How does a binder grip helices whose surface offers little more than methyl groups, bordered by long, charged side chains? That was the problem posed by this alanine-rich site on an HPr family phosphocarrier protein from Eubacteriales. The binder was a nanobody (VHH), numbered here sequentially along its chain. All structures were modeled rather than measured, so every effect on binding should be read as a prediction.

Target sequence: MKTFEYTITDPVGIHARPAGLLVKAVKACDSAVTITTKDGKSADAKKLLALMGLGIKQGDTITVSVDGGSEDASAAAIEKFLKENL

Starting nanobody: QVQLQESGGGLVQPGGSLRLSCAASGSILSIIINGWYRQAPGKQREQVATITGGGTTEYADSVKGRFTISRDNAKNTVYLQMNSLKPEDTAVYYCNAFVLLRGGIFELSWGQGTQVTVSS

Here is the predicted structure of the unmutated complex.
């Protein structure tokens, strides 16, 4: 399992459009991806409503956990996606 | 779908150099990140180097200063220049690409691999 932290820069946070794109990006990878907030709530990043339910806002630091498959490649792809879209 | 083709592997003596190429073809709208990975016999695949669409690079500590990743956007080709090669660099080298395709579909694709052998 590989983990990394990311701090959200999008002014609105993880709202419907970037959440939908993130779900699509994660589904293209061969790894399980879990997003955990600093207060310990977590969601499967393939589940749009669970992801949006985390209430992630600008400036929040999240932990991204990547497990199984090509973990290093999946983590690199998702981290770059976050930097470009959130 | 994206097709990736590696080339440039081979047998080289310690201290030698090789340049790997990975040509991408398909209906690519944008390349988000390319990577080079390697797998030695009996070991897990490890990340060697990555390069983003914007040109930001990262390297494994074991190859910093010796390997350089680059990309030719006109040819959709990523390169790995490998200098000062050591026996520990012996592995099958794989390229990958995380891309956005026409139609709004993301894809993480891998090449078939190219063998690099560093031996006296």
């Amino acid at each position: 399992m590989k983990t990394f932290e990311y701090t959200i820069t999008d002014p609105v946070g993880i709202h419907a459009r970037p959440a939908g794109l993130l779900v699509k990006a994660v589904k293209a990878c061969d790894s399980a991806v879990t997003i955990t907030t600093k207060d310990g709530k977590s969601a499967d990043a393939k589940k749009l409503l669970a992801l949006m339910g985390l209430g992630i806002k600008q400036g929040d630091t999240i932990t991204v956990s990547v497990d199984g498959g090509s973990e290093d490649a999946s983590a690199a792809a998702i981290e770059k996606f976050l930097k470009e879209n959130l | 779908q994206v097709q990736l083709q590696e080339s440039g592997g081979g047998l080289v003596q310690p201290g030698g150099s090789l340049r790997l190429s990975c040509a991408a073809s398909g209906s690519i709208l944008s390349i988000i990140i390319n990577g080079w990975y390697r797998q030695a016999p009996g070991k897990q695949r490890e990340q060697v180097a990555t390069i983003t669409g914007g040109g930001t690079t990262e390297y494994a500590d074991s190859v910093k200063g010796r390997f350089t990743i680059s990309r030719d956007n006109a040819k959709n080709t990523v390169y790995l220049q490998m200098n000062s090669l050591k026996p520990e660099d012996t592995a099958v080298y794989y390229c990958n690409a995380f891309v956005l395709l026409r139609g709004g579909i993301f894809e993480l694709s891998w090449g078939q691999g190219t063998q690099v052998t560093v031996s006296s």

The starting design, which served as the first running best, covered the target's alanines with side chains from CDR1, CDR3 and the framework, including the framework aromatics Tyr37 and Trp110.

The first candidate was I33V+F98I+G104E+F106Y. In the binder's CDR1, Ile33 had rested on the target's Ala76. In CDR3, Phe98 had covered target Ala25 and Ala77, Gly104 had grazed Lys24, and Phe106 had lain against Lys24, Ala25 and Phe81. The combination was computed to be strongly unfavorable. No reliable binding mode emerged. Shrinking residues 33 and 98 may have left the alanines poorly covered, although no single change could be blamed.

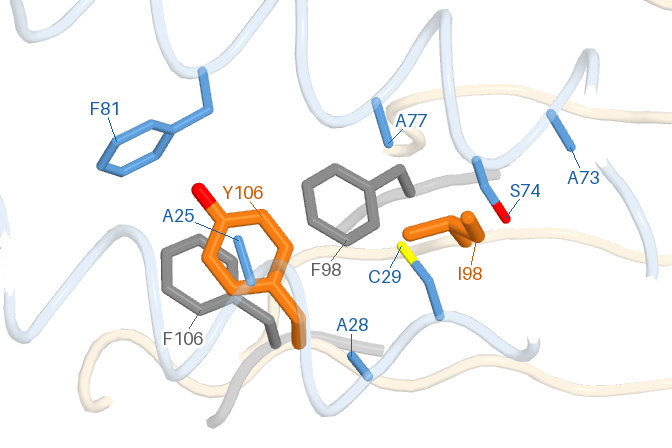
F106Y and F98I are shown near target Ala25, Ala77 and Phe81, with old side chains in gray, new ones in orange and target residues in blue. These views use one predicted model apiece and draw its polar contacts as dashes; the discussion ignores those that don't recur across predictions.

Next came L108F, in CDR3, where the leucine had packed against the target's Ala73. The result was a large predicted loss. The model could not place the nanobody with confidence, leaving no contacts to explain why this exchange of one hydrophobic side chain for another cost so much.

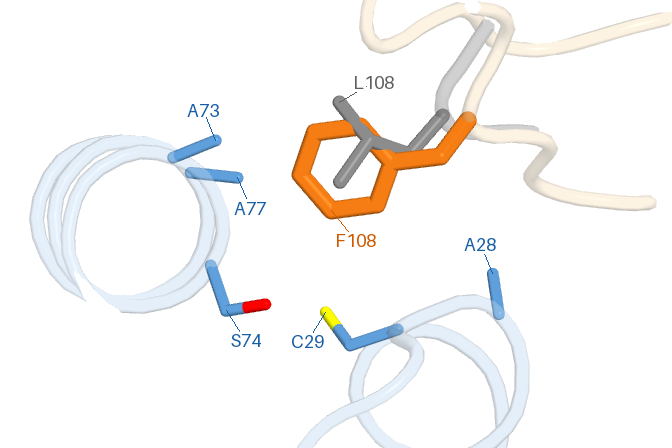
L108F is shown with target Cys29, Ala73, Ser74 and Ala77.

T52E put a carboxylate in CDR2, where Thr52 had leaned on the target's Lys80. It was predicted to be severely damaging, and the docking became uncertain. A glutamate beside a lysine suggests a salt bridge, but this requires the right geometry and must repay the cost of shedding water. The compact threonine may simply have fitted better.

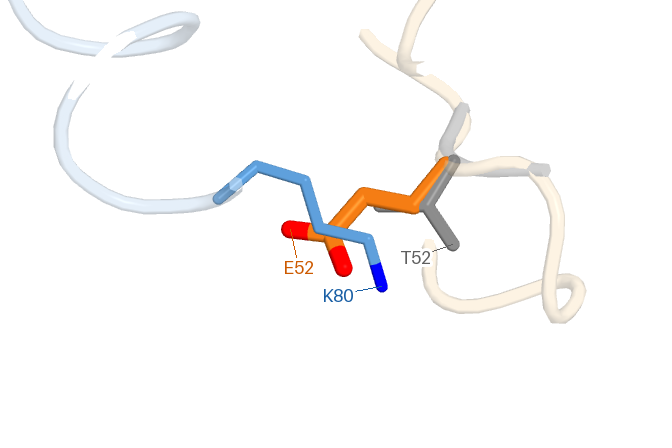
T52E, laid onto the earlier design's pose, is shown beside target Lys80.

I32L+I33L+F98W+L108W reshaped two CDR1 residues and enlarged two in CDR3. The original side chains had touched the target at Lys80 (Ile32), Ala76 (Ile33), Ala25 and Ala77 (Phe98), and Ala73 (Leu108). This candidate was far inferior by the score and had no dependable pose. Two new indoles may have crowded the same stretch of surface, though the altered branching in CDR1 could also have mattered.

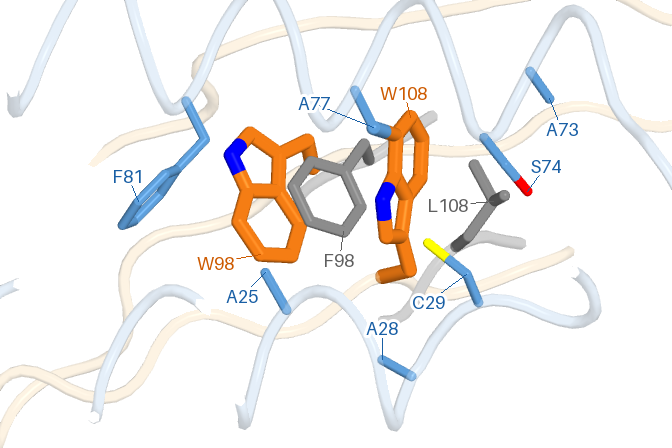
F98W and L108W are shown with target Ala25, Ala73, Ala77 and Phe81.

E107D shortened a CDR3 glutamate that had only brushed the target's Ala28. The change was expected to hurt badly. No convincing complex formed, and so faint an original contact could not account for that. Aspartate keeps the charge but holds it nearer the backbone, which might have disturbed the loop between its packing residues 106 and 108.

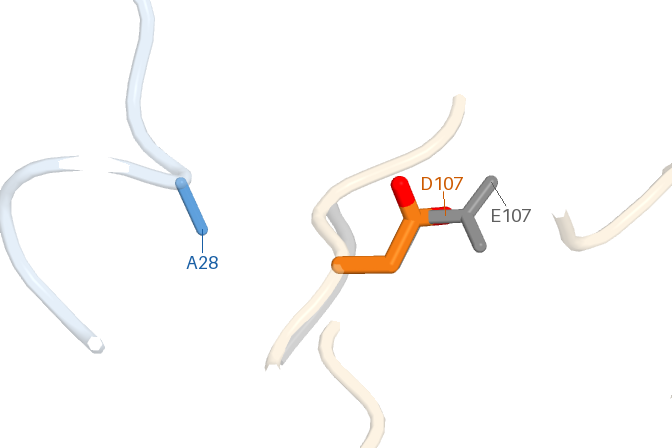
E107D is shown next to target Ala28.

S30H placed an imidazole at a CDR1 position whose serine had made no lasting contact with the target. It was predicted to be tolerated, with essentially no difference from the running best, and was not carried forward. His30 just reached the target's Glu84. Such a glancing contact at the rim probably buried too little surface to matter.

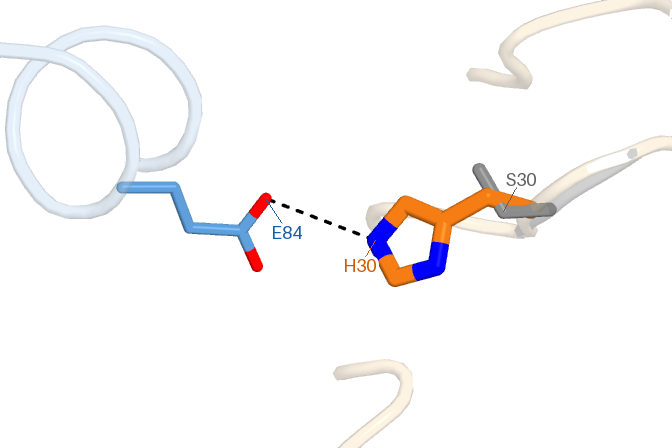
S30H is shown with target Glu84.

The following candidate was I33L+N96G+F98I+L108R. Binder Ile33 had sat on target Ala76 and Phe98 on Ala25 and Ala77, while Leu108 had packed on Ala73, which CDR3's Asn96 touched only lightly. A steep predicted loss followed, with no well-defined pose. Alanines offer nothing to offset an arginine's charge, and the smaller residues at 96 and 98 may have left gaps, but these possibilities could not be separated.

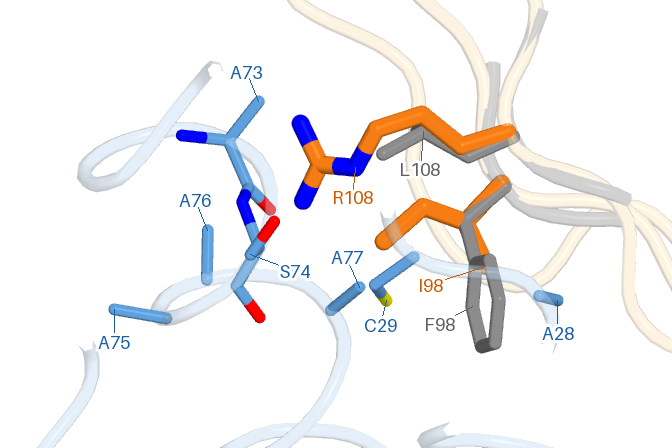
L108R and F98I, laid onto the earlier design's pose, are shown near target Ala73, Ser74 and Ala77.

F106W enlarged the CDR3 ring that had rested against the target's Lys24, Ala25 and Phe81. It was computed to be highly unfavorable. The nanobody no longer settled into a trustworthy position, perhaps because the wider, fused indole could not lie where a six-membered ring had.

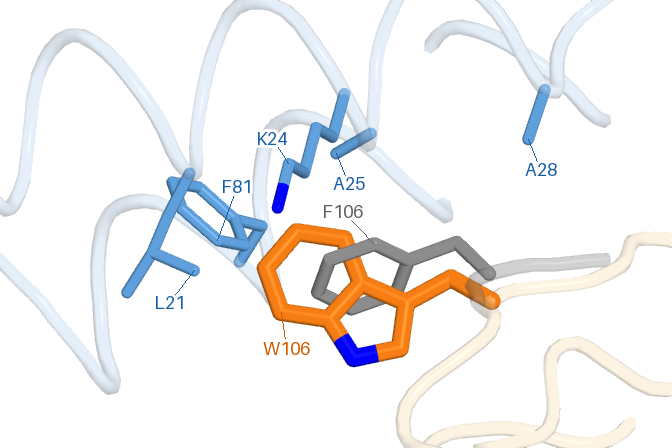
F106W, laid onto the earlier design's pose, is shown among target Leu21, Lys24, Ala25 and Phe81.

With I32H, histidine replaced the CDR1 isoleucine that had packed along the target's Lys80. By the score, this was much inferior to the running best, and the binding mode was unresolved. Lysine has a hydrocarbon stem below its charged tip, and a small, polar imidazole may have been a poor partner for that stem.

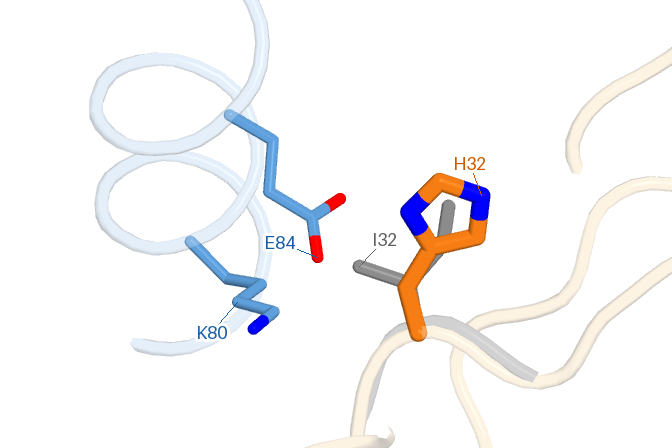
I32H is shown with target Lys80 and Glu84.

F98N exchanged the binder's ring over target Ala25 and Ala77 for a short amide. The change was predicted to be very damaging and gave no credible pose. Because it was made alone, it pointed directly to position 98. Asparagine probably left hydrophobic surface uncovered while bringing polar atoms to methyl groups that cannot hydrogen-bond.

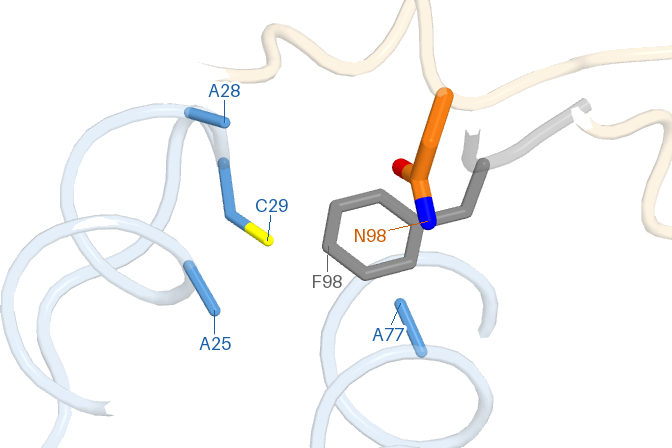
F98N, laid onto the earlier design's pose, is shown near target Ala25, Ala28, Cys29 and Ala77.

F106Y was then tried by itself, adding a hydroxyl to the ring that had contacted target Lys24, Ala25 and Phe81. It was computed to be about neutral, so the running best kept its phenylalanine. Tyr106 packed on the same residues and gained no hydrogen bond. The site apparently accepted a six-membered ring with or without the hydroxyl, which suggested that the first candidate's loss involved its other changes.

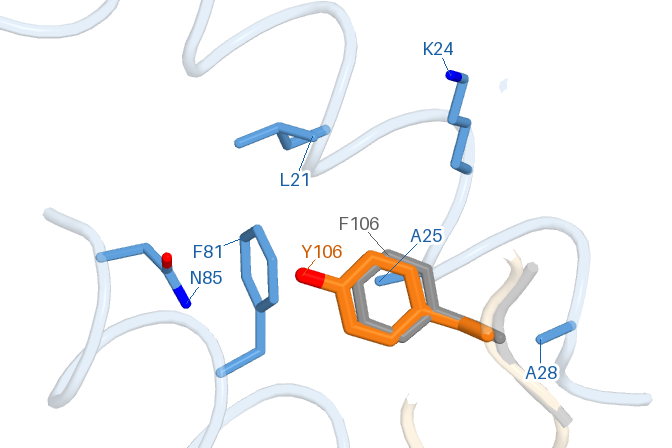
F106Y is shown with target Lys24, Ala25, Phe81 and Asn85.

G104R+F106L+E107D+L108I rewrote much of the later part of CDR3. Gly104 and Glu107 had skimmed the target's Lys24 and Ala28, respectively, while Phe106 had packed on Lys24, Ala25 and Phe81, and Leu108 on Ala73. The set was expected to hurt greatly, and no pose could be trusted. E107D had already been harmful alone. Losing the ring at 106 or bringing a positive charge near Lys24 may have added to the damage.

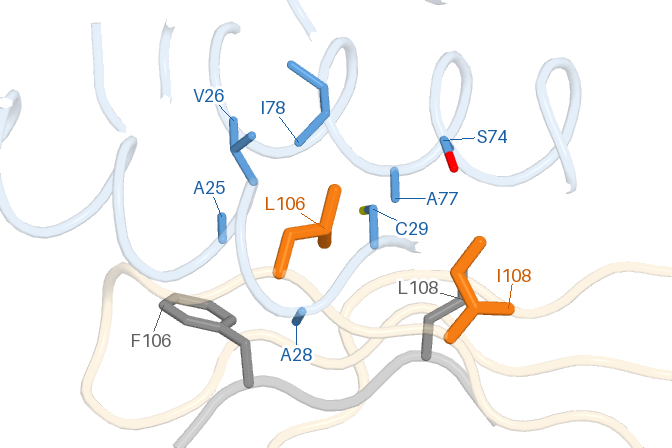
F106L and L108I, laid onto the earlier design's pose, are shown near target Ala25, Cys29, Ser74 and Ala77.

In I33L+N96E+F98Y+F106R, the replaced residues had met the target at Ala76 (Ile33), marginally at Ala73 (Asn96), at Ala25 and Ala77 (Phe98), and at Lys24, Ala25 and Phe81 (Phe106). This was another large predicted loss, again without a firm placement. Two charges and a hydroxyl were introduced over mostly nonpolar surface, with the arginine close to a lysine, and any of them might have been costly.

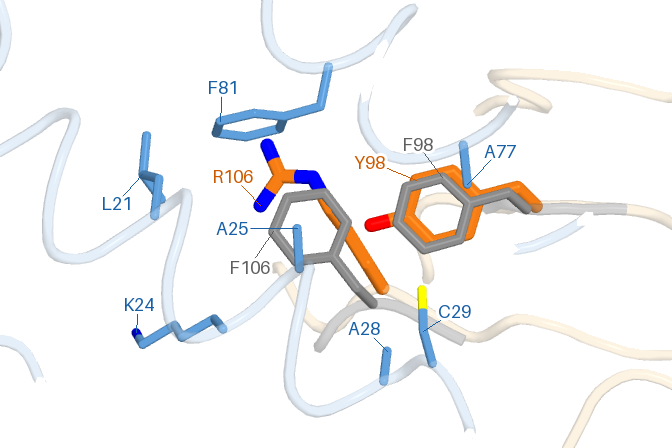
F106R and F98Y, laid onto the earlier design's pose, are shown with target Lys24, Ala25, Ala77 and Phe81.

T52I+N96G+F106R+L108F altered the binder's Thr52, which had touched target Lys80, along with Phe106 on the Lys24, Ala25 and Phe81 patch. It also replaced Leu108, packed on Ala73, and Asn96, in slight contact with that alanine. The candidate was computed to be markedly unfavorable, and its orientation on the target was unclear. Arg106 was again a plausible liability, but L108F had also lost on its own, so the cause remained open.

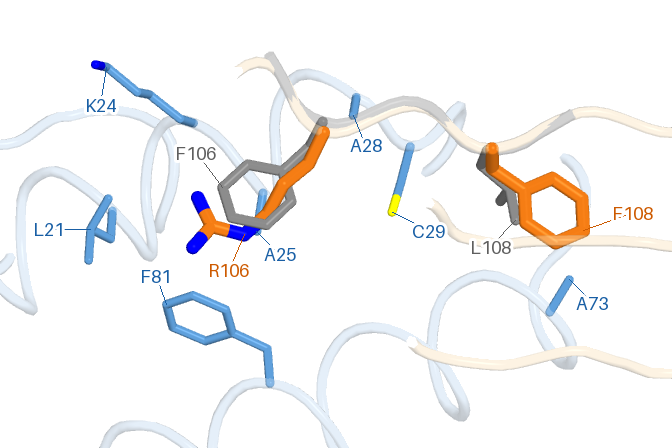
F106R and L108F, laid onto the earlier design's pose, are shown near target Lys24, Ala25, Ala73 and Phe81.

Then came E58D+N96W+G103D+L108F. Neither Glu58 in CDR2 nor Gly103 in CDR3 had held a steady contact with the target, whereas Asn96 had grazed Ala73 and Leu108 had packed against it. The combination was predicted to be advantageous, and all four changes entered the new running best.

Trp96 now packed on the target's Ala73, and Phe108 spread across Cys29, Ala73, Ser74 and Ala77. Unchanged binder residues also gained contacts: Ile33 reached Ala77, while Tyr37 packed on Ser70 and hydrogen-bonded to the backbone of Ala73. Neither new aspartate engaged the target consistently. Small target side chains let rings approach a helix closely, so the two aromatics may have formed a continuous cover and seated the nanobody more snugly. Since L108F alone had been damaging, its fit evidently depended on the accompanying changes. Trp96 was a plausible partner, but it was never tested alone, and indirect effects of the aspartates could not be excluded.

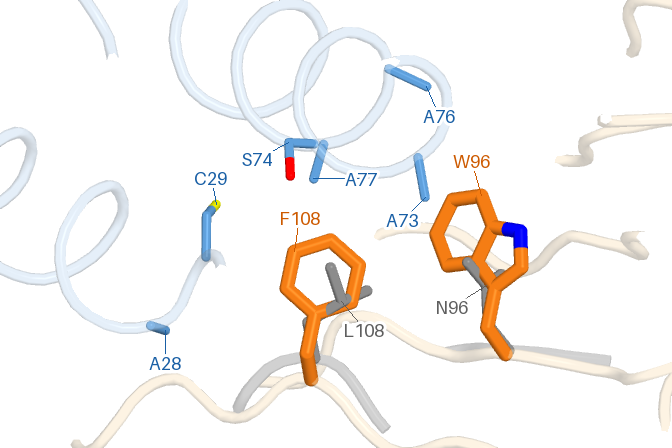
L108F and N96W are shown with target Cys29, Ala73, Ser74, Ala76 and Ala77.

On that new background, I32Y replaced the CDR1 isoleucine lying against the target's Lys80. It brought a clear predicted gain and was kept. Tyr32 retained the Lys80 contact, extended its packing to Phe81 and Glu84, and hydrogen-bonded to Asn85. The ring probably suited the hydrocarbon portions of these side chains while delivering its hydroxyl to a polar partner. Histidine has less reach and less nonpolar surface, which may explain its different result, although it had been tried in the starting design.

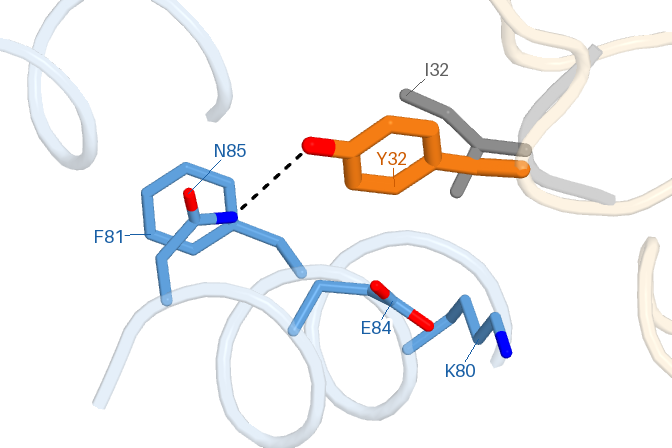
I32Y is shown with target Lys80, Phe81, Glu84 and Asn85.

The overall best design therefore carried I32Y+E58D+N96W+G103D+L108F. It was far superior to the start by the score, although its predicted interface was only moderately confident. In that model, framework Arg45 also hydrogen-bonded to the target's Ser70, and Gln47 packed on Asp72 and hydrogen-bonded to the backbone of Ala73.

Final nanobody: QVQLQESGGGLVQPGGSLRLSCAASGSILSIYINGWYRQAPGKQREQVATITGGGTTDYADSVKGRFTISRDNAKNTVYLQMNSLKPEDTAVYYCWAFVLLRDGIFEFSWGQGTQVTVSS

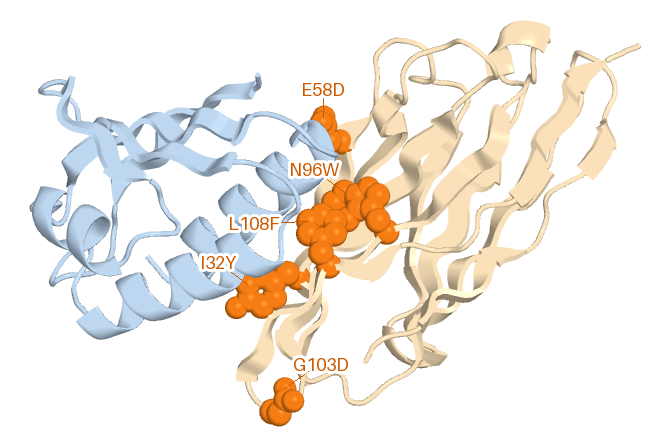
The whole final complex is shown with the target in pale blue, the binder in pale orange and the side chains that differ from the start as orange spheres.

For this target, the predictions favored broad hydrophobic coverage of the alanine-rich center, with hydrogen bonds to the backbone and to polar side chains around it. On the binder, that meant Phe98 over target Ala25 and Ala77, a phenylalanine or tyrosine at 106 against Lys24, Ala25 and Phe81, and Trp96 with Phe108 around Ala73, the latter two supported only as part of their four-change set. Ile33 and the framework's Tyr37 and Trp110 completed the cover. At the edge, the models favored the small, neutral Thr52 beside Lys80 and a tyrosine at 32 long enough to reach Asn85.

In the starting design, the predictions argued against a short polar residue at 98, tryptophan at 106, histidine at 32, glutamate at 52, aspartate at 107 and phenylalanine at 108 introduced by itself. Charges over the nonpolar center also looked unpromising, though they were tested only in combinations. Added bulk was favored only where it appeared to match both the target's surface and the neighboring side chains of the binder.